The target was an archaeal serine acetyltransferase, or possibly one domain of it. The site was a patch of beta strands and adjoining loops extending to the end of the chain, and the binder was a 117-residue nanobody.

Target sequence: MTVNIILGAYKLIRVEIFSGTNIVRPTLDDTRIGEGTKIDYNCHIAHNVNIGKHCLIIAGTILGGSVTIGDNCYLGIGCMIKNKVKIGNNVTIGVGAVVLEDVKDNYVMVGNPAKFLRNG

Starting nanobody: EVQLVESGGGLVQPGGSLRLSCVGSGRVFRDSINGWYRQAPGQEPEFLARILSKDFINYADSVKGRFTISRDLAKSTVYLQMDYLKPEDTAVYYCNALNLLTNELAWGQGTQVTVSS

Computed backbone of the complex, before any changes:
Amino acid sequence: MTVNIILGAYKLIRVEIFSGTNIVRPTLDDTRIGEGTKIDYNCHIAHNVNIGKHCLIIAGTILGGSVTIGDNCYLGIGCMIKNKVKIGNNVTIGVGAVVLEDVKDNYVMVGNPAKFLRNG
Amino acid sequence: EVQLVESGGGLVQPGGSLRLSCVGSGRVFRDSINGWYRQAPGQEPEFLARILSKDFINYADSVKGRFTISRDLAKSTVYLQMDYLKPEDTAVYYCNALNLLTNELAWGQGTQVTVSS
């Protein structure tokens, strides 16, 4: 499997990125992908995206420009995160979700547009 | 449809321990994130812990170091080991399961934990 990684910004080594995933080169800022984060196949990571530690970014995820993601997040298969959205820590984004607004810590978001599902 | 049943709650003295269990009927948890939450009267539910795999386990700061989540996929059971319990841990404890392939979310009915002398 072949992964294209733009390495100019990284100081942490324990990141796994699988084939077909594209990470767009940052313009003037370091792009950070935290220690322990795994990015699955065929994801799109736009410019100036920052991802915290120990996240799982599942296949086909699309992150818009300037998206920030905290630590310990799960981004489900084929989810799409609008540019500039800020996602907190311990967030779960369900399969196919389209996230248009900021997400608070510990939230579970599903649907298109994505809505809070924590209370069931 | 997954149905969840919590057990193991009860009355315990401060400093004591309890182990909560949450059994899922009908399906294995292999494609799910399982979580534990608690709710005291008049408060919003509080996230405590969640588990997807041995390598994806997260804790709220309020319980880190005292609570341990684990699960046994063969038994469709998720556990919460609670040590060094304090009166402020008194609440109804709920488990849940989010199916990562369908977005189906199931909750248990809750089990009461009371920590008092």

All structures here were computed, and every effect on binding is a prediction drawn from the modelled interface, not a measurement. Residues are numbered sequentially along each chain, not by an antibody scheme.

At the start, the binder's Ile33, Leu52, Phe56 and Leu100 gathered around target Tyr74, while its CDR3 loop also reached toward target Val95 and Leu117. Each variant was built on the running best, initially this design.

The predicted affinity of the I33Q/N103T variant came out far behind the running best. Ile33 in CDR1 had rested against target Tyr74, while Asn103 in CDR3 had touched target Gly94 and Val110 and hydrogen-bonded to the Val95 backbone. The variant had no reliable pose, so neither swap could be singled out.

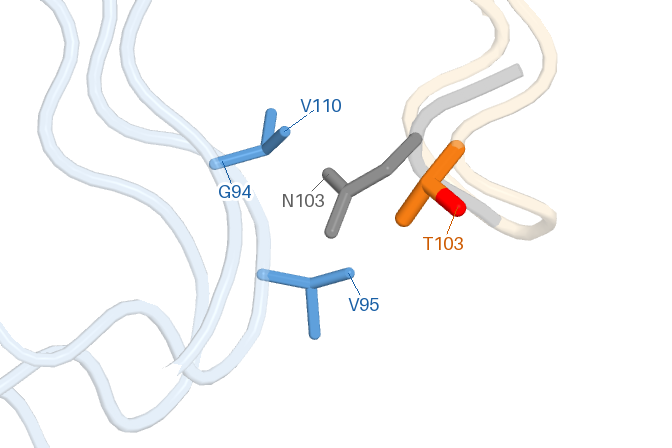
N103T overlaid on the earlier pose, with the old side chain gray, the new one orange, and target Gly94, Val95 and Val110 blue. Here and below, any dashes link polar atoms that lie close in one sampled model; the text goes by what most predictions agree on, which may be fewer bonds.

Engineered into CDR2, R50I/F56M greatly loosened predicted binding. Arg50 had hydrogen-bonded to target Thr92 and the backbones of Asn72 and Asn90, and Phe56 had lain against target Leu56 and Tyr74. Losing either the hydrogen-bond donors or the aromatic ring might explain why no convincing complex emerged.

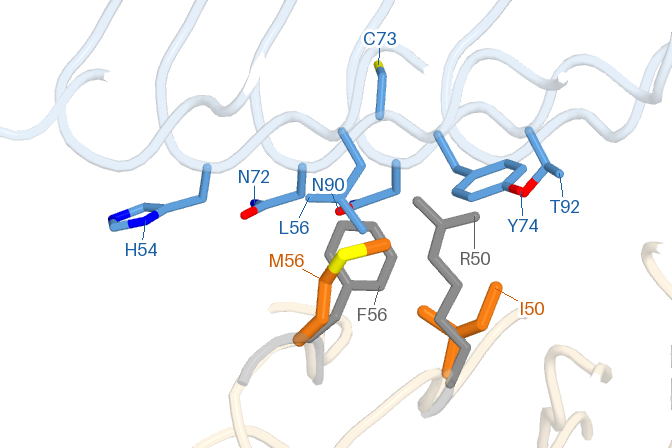
R50I/F56M overlaid on the earlier pose, near target Leu56, Asn72, Tyr74, Asn90 and Thr92.

With N58H, the binder's modelled hold became much looser. Asn58 in CDR2 had sat against target Asn72. The bulkier histidine may not have fitted there, though its placement was too uncertain to tell.

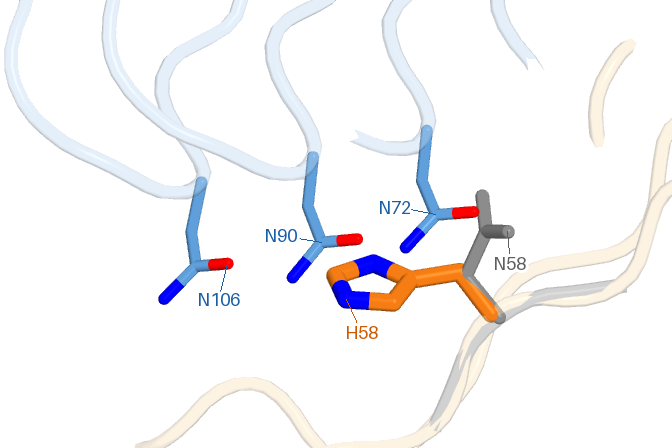
N58H overlaid on the earlier pose, near target Asn72, Asn90 and Asn106.

Predicted affinity was compromised by L100W. Leu100 in CDR3 had leaned on target Tyr74, and the variant lacked a dependable pose. The large indole ring may have crowded the group around that tyrosine.

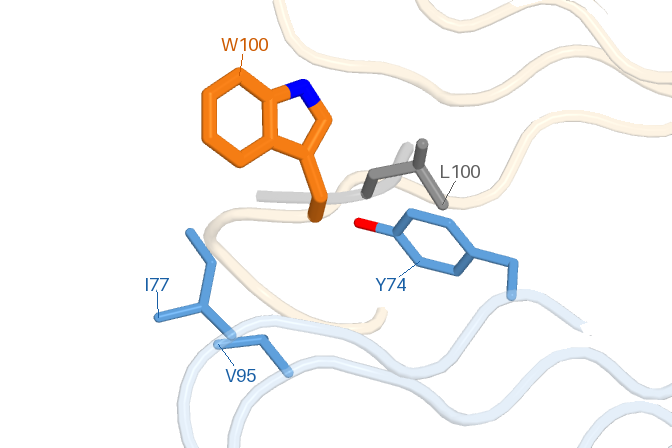
L100W beside target Tyr74, Ile77 and Val95.

For L52I, computed affinity stayed about level. This CDR2 position still met target Tyr74, suggesting that either aliphatic shape could serve. The pose shifted, however. Binder Phe56 traded target Tyr74 for Lys38, binder Arg50 stopped packing against target Asn90, and new backbone hydrogen bonds linked binder Phe47 and Asn58 to target Asn106 and His54, respectively. The swap was not kept.

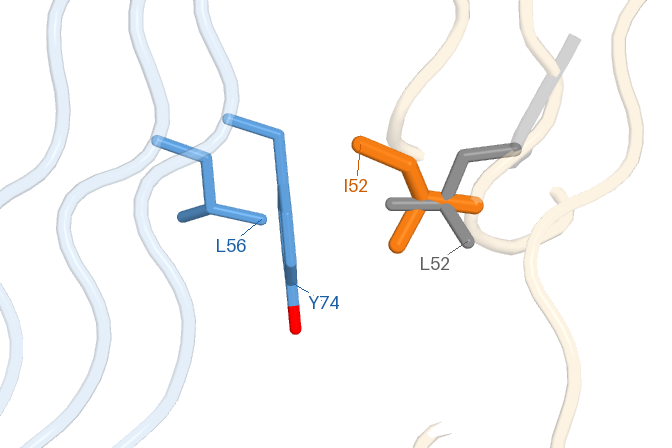
L52I beside target Leu56 and Tyr74.

The L101F variant came out roughly even in predicted affinity and was set aside. Leu101 in CDR3 had only grazed target Val95, and phenylalanine merely brushed that residue and Ile77, apparently adding little useful contact.

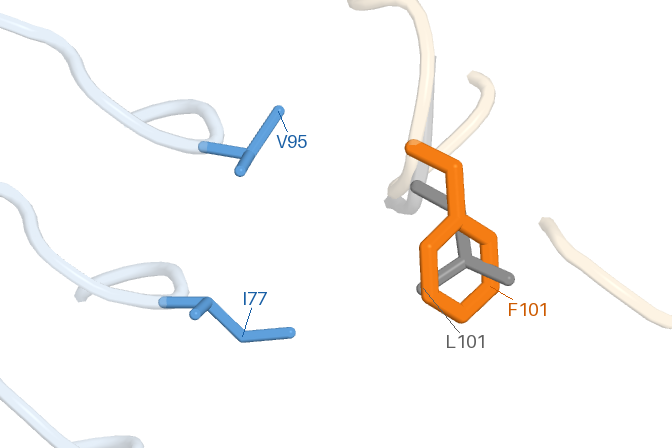
L101F beside target Ile77 and Val95.

Introducing R50S sharply weakened modelled binding. Serine is probably too short to replace arginine's hydrogen bonds to target Asn72, Asn90 and Thr92, and no trustworthy pose remained. Here the loss could be assigned to binder position 50 alone.

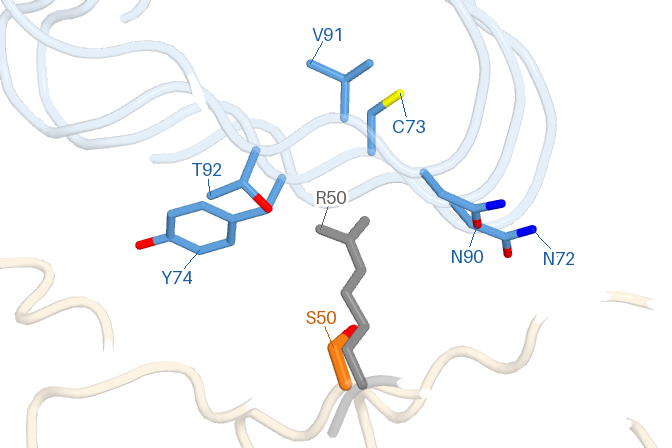
R50S beside target Asn72, Asn90 and Thr92.

After R50A/L101W, the predicted hold was far looser. Alanine removed the same hydrogen-bonding side chain, while tryptophan added bulk where the binder had skimmed target Val95. The complex could not be placed reliably. Given R50S, losing arginine may have been sufficient.

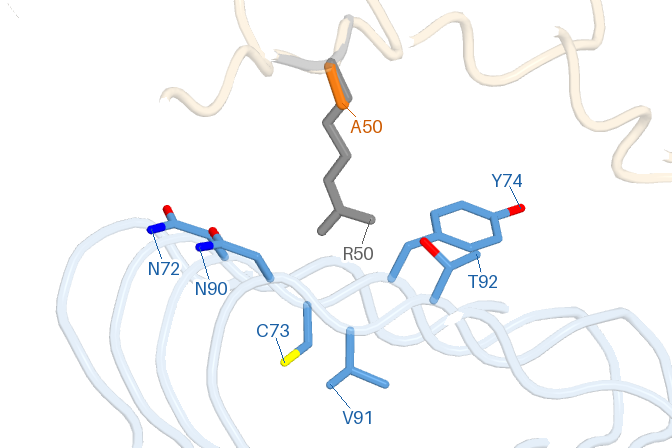
R50A overlaid on the earlier pose, near target Asn72, Asn90 and Thr92.

Expected affinity was severely compromised by L105H. Leu105 in CDR3 had made a hydrophobic contact with target Leu117. Histidine's rigid, polar ring may have suited that spot poorly, but there was no clear pose to confirm it.

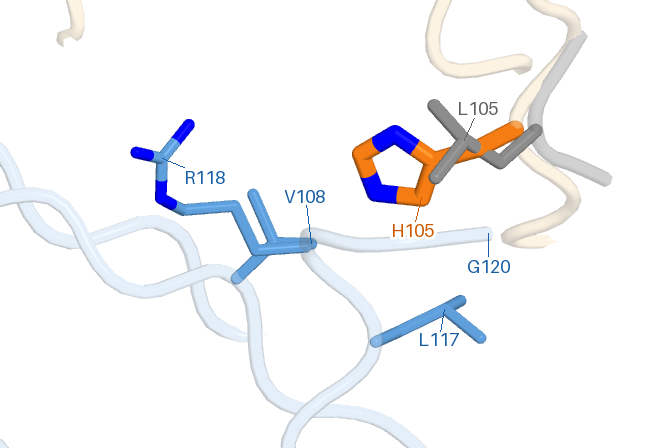
L105H overlaid on the earlier pose, near target Val108, Leu117 and Arg118.

For L52R/L98I, computed affinity fell steeply. Binder Leu52 had touched target Tyr74, and Leu98 in CDR3 had covered target Thr92 and Val108. One swap added charge to a hydrophobic cluster and the other moved a branch closer to the backbone. With no settled pose, either could have been responsible.

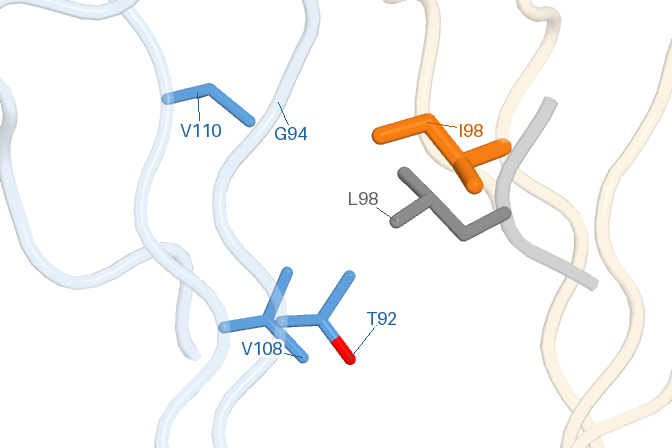
L98I beside target Thr92, Gly94, Val108 and Val110.

The predicted affinity of N58S came out about even with the running best, which stayed unchanged. Serine still touched target Asn72. Binder Arg50 lost its hydrogen bonds to target Asn72 and Thr92 and its packing against Asn90, and the contacts do not explain why this cost so little.

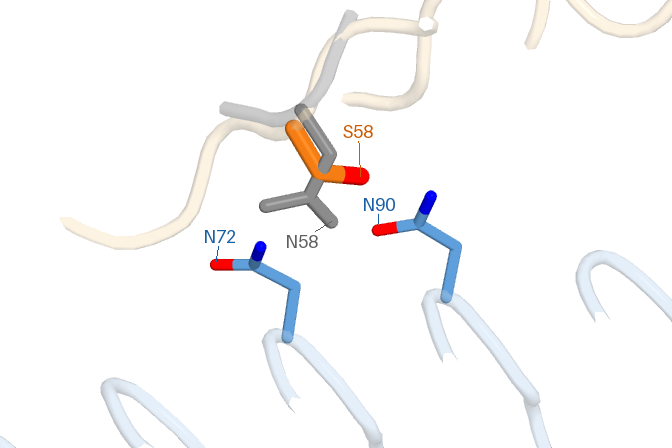
N58S beside target Asn72 and Asn90.

Built into the running best, F56T/N103M greatly weakened predicted binding and left the pose unresolved. Threonine removed the ring that had met target Leu56 and Tyr74, while methionine lacked the amide suited to bonding with the target's Val95 backbone. Either loss could have mattered.

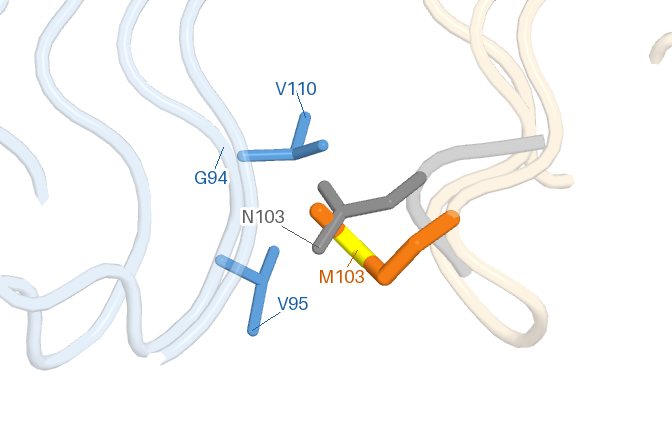
N103M beside target Gly94, Val95 and Val110.

With T102I, the modelled hold was looser. Thr102 in CDR3 had made only glancing contact with target Val95, and isoleucine made no consistent contact. So small a difference does not account for the result.

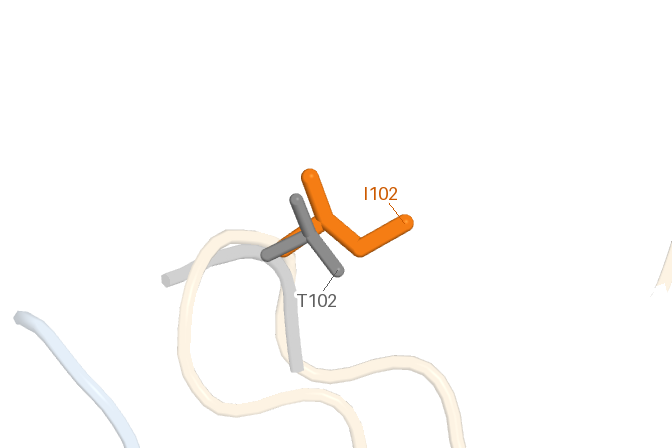
T102I, with no target residue near enough to be drawn.

Predicted affinity improved with L105D, and this variant became the running best. Aspartate kept the contact with target Leu117 and added packing and a salt bridge with Arg118. Binder framework residue Tyr37 gained hydrogen bonds to target Arg118 and the Gly120 backbone, although binder Phe47 and Arg50 lost packing against target Asn106 and Asn90, respectively. Since histidine had fared badly here, the benefit probably came from negative charge rather than polarity alone.

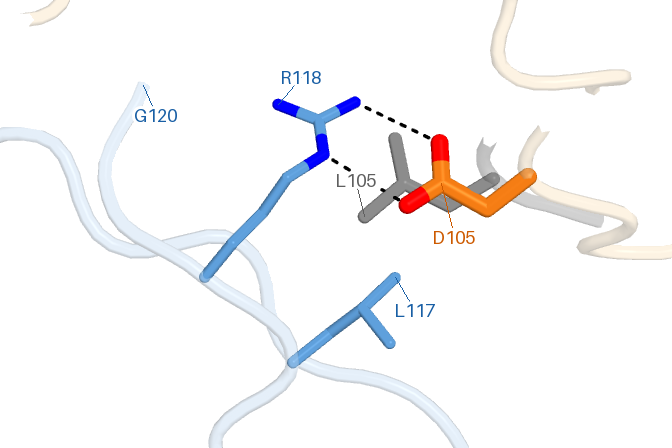
L105D beside target Leu117, Arg118 and Gly120.

For N34S/L98F, computed affinity went up, and both swaps joined L105D in the running best. In the L105D design, binder Leu98 had only lightly touched the target. Phenylalanine spread across target Thr92, Gly94, Val108, Val110 and Leu117, and binder Arg50 regained its packing against target Asn90. A broad ring plausibly suited this largely nonpolar surface, where glycine leaves room. Position 34 in CDR1 made no steady contact before or after, so L98F is the likelier cause, but it was never tested alone.

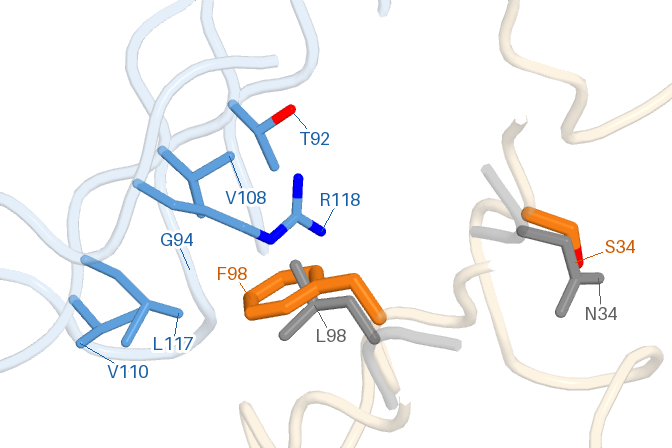
N34S/L98F with target Thr92, Gly94, Val108, Val110 and Leu117.

The I33V/N103D variant came out far behind that design in predicted affinity. Valine still met target Tyr74, and aspartate kept the hydrogen bond to the target's Val95 backbone while its packing moved from Val110 to Val95. Binder Phe56 lost contact with target Asn72 and Cys73. Placing a charge against nonpolar residues may have been costly, though the shorter side chain at binder position 33 could also have contributed.

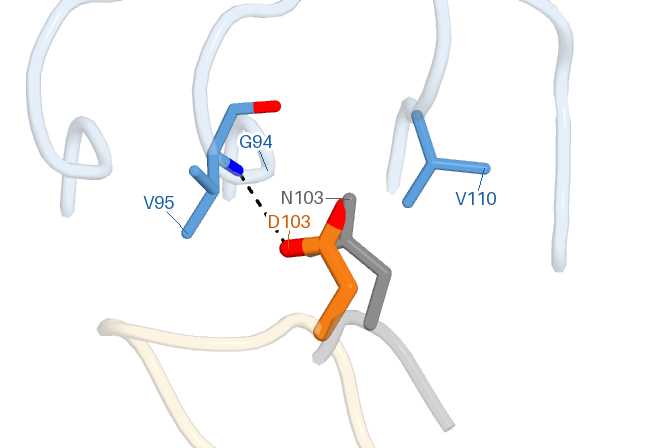
N103D beside target Gly94, Val95 and Val110.

Introducing L100I roughly preserved modelled binding. Isoleucine rested on target Tyr74 as leucine had, consistent with a preference for a medium-sized aliphatic group. A salt bridge appeared between binder Asp55 and target Lys38 without evident benefit, and the swap was not carried forward.

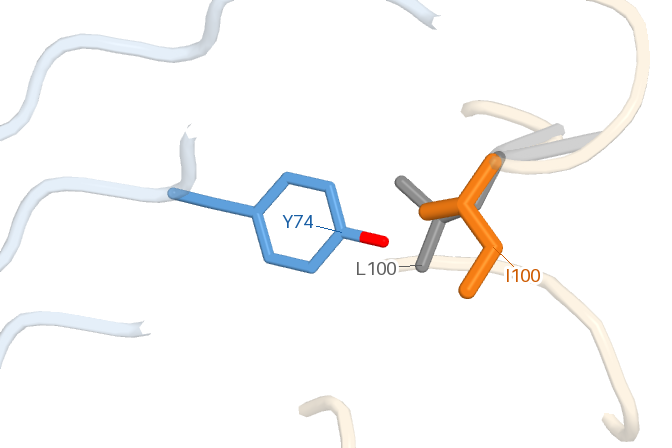
L100I beside target Tyr74.

After N58G/N103R, the predicted hold was much looser. Binder Asn58 had been hydrogen-bonding to target Asn72, which glycine scarcely reached. Arginine touched target Val95 and Val110 but lost the backbone hydrogen bond, and both it and binder Phe98 were out of contact with target Gly94. Each swap removed a polar link, so both may have hurt.

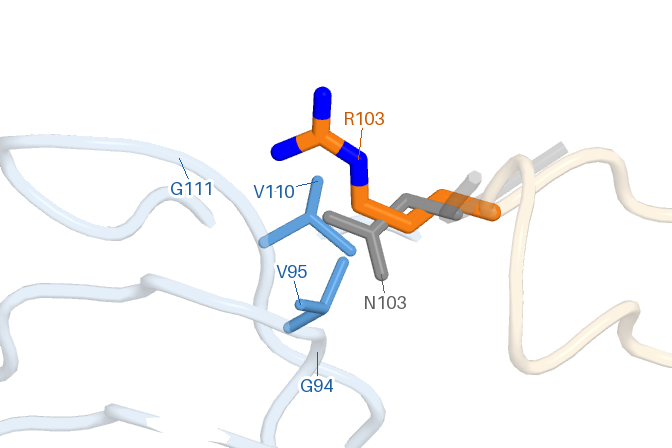
N103R beside target Gly94, Val95, Val110 and Gly111.

Expected affinity was badly compromised by R50H/N103L. Histidine bonded to the target's Gly120 backbone instead of Asn72 and Thr92. Leucine still lay against target Gly94 and Val110 but made no hydrogen bond to Val95. Binder Ile33 and Phe98 also parted from target Tyr74 and Thr92, respectively, suggesting that the pair of swaps had reseated the nanobody.

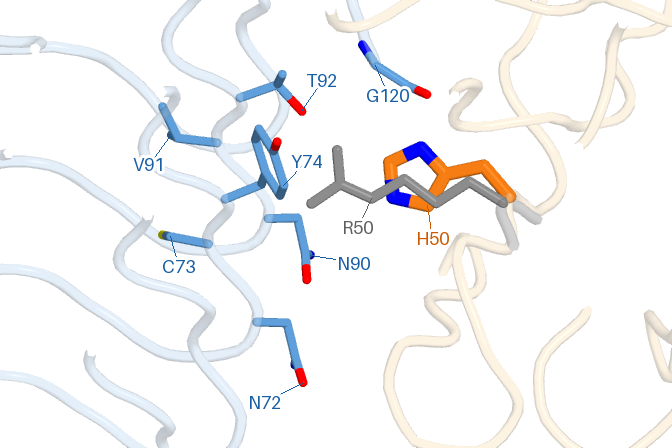
R50H with target Asn72, Asn90, Thr92 and Gly120.

The best design overall was N34S/L98F/L105D. It was predicted to bind far better than the start, with moderate confidence in its modelled interface.

Final sequence: EVQLVESGGGLVQPGGSLRLSCVGSGRVFRDSISGWYRQAPGQEPEFLARILSKDFINYADSVKGRFTISRDLAKSTVYLQMDYLKPEDTAVYYCNAFNLLTNEDAWGQGTQVTVSS

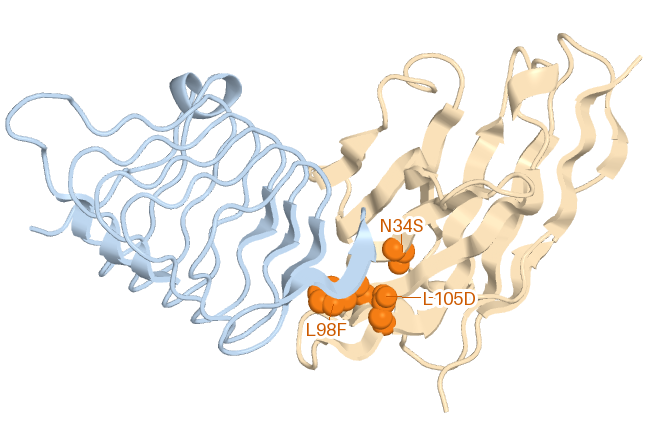
The final complex, with the target pale blue, the binder pale orange and the N34S/L98F/L105D side chains as orange spheres.

For this target, the predictions favored aspartate at binder position 105, facing target Arg118, which binder Tyr37, Asn96 and Trp107 also engaged. They favored phenylalanine at 98, tested only alongside Ser34, over the target patch around Val108 and Val110. Target Tyr74 was best served by the binder's hydrophobic Ile33, Leu52, Phe56 and Leu100, with isoleucine tolerated at 52 or 100.

Among the binder's polar contacts, the predictions favored a long hydrogen-bonding arginine at 50, a small asparagine or serine at 58, and a neutral asparagine at 103. Every variant lacking Arg50 or Asn103 fared far worse, although Asn103 was never changed alone. The single swaps they argued against were serine at 50, histidine at 58 or 105, tryptophan at 100 and isoleucine at 102.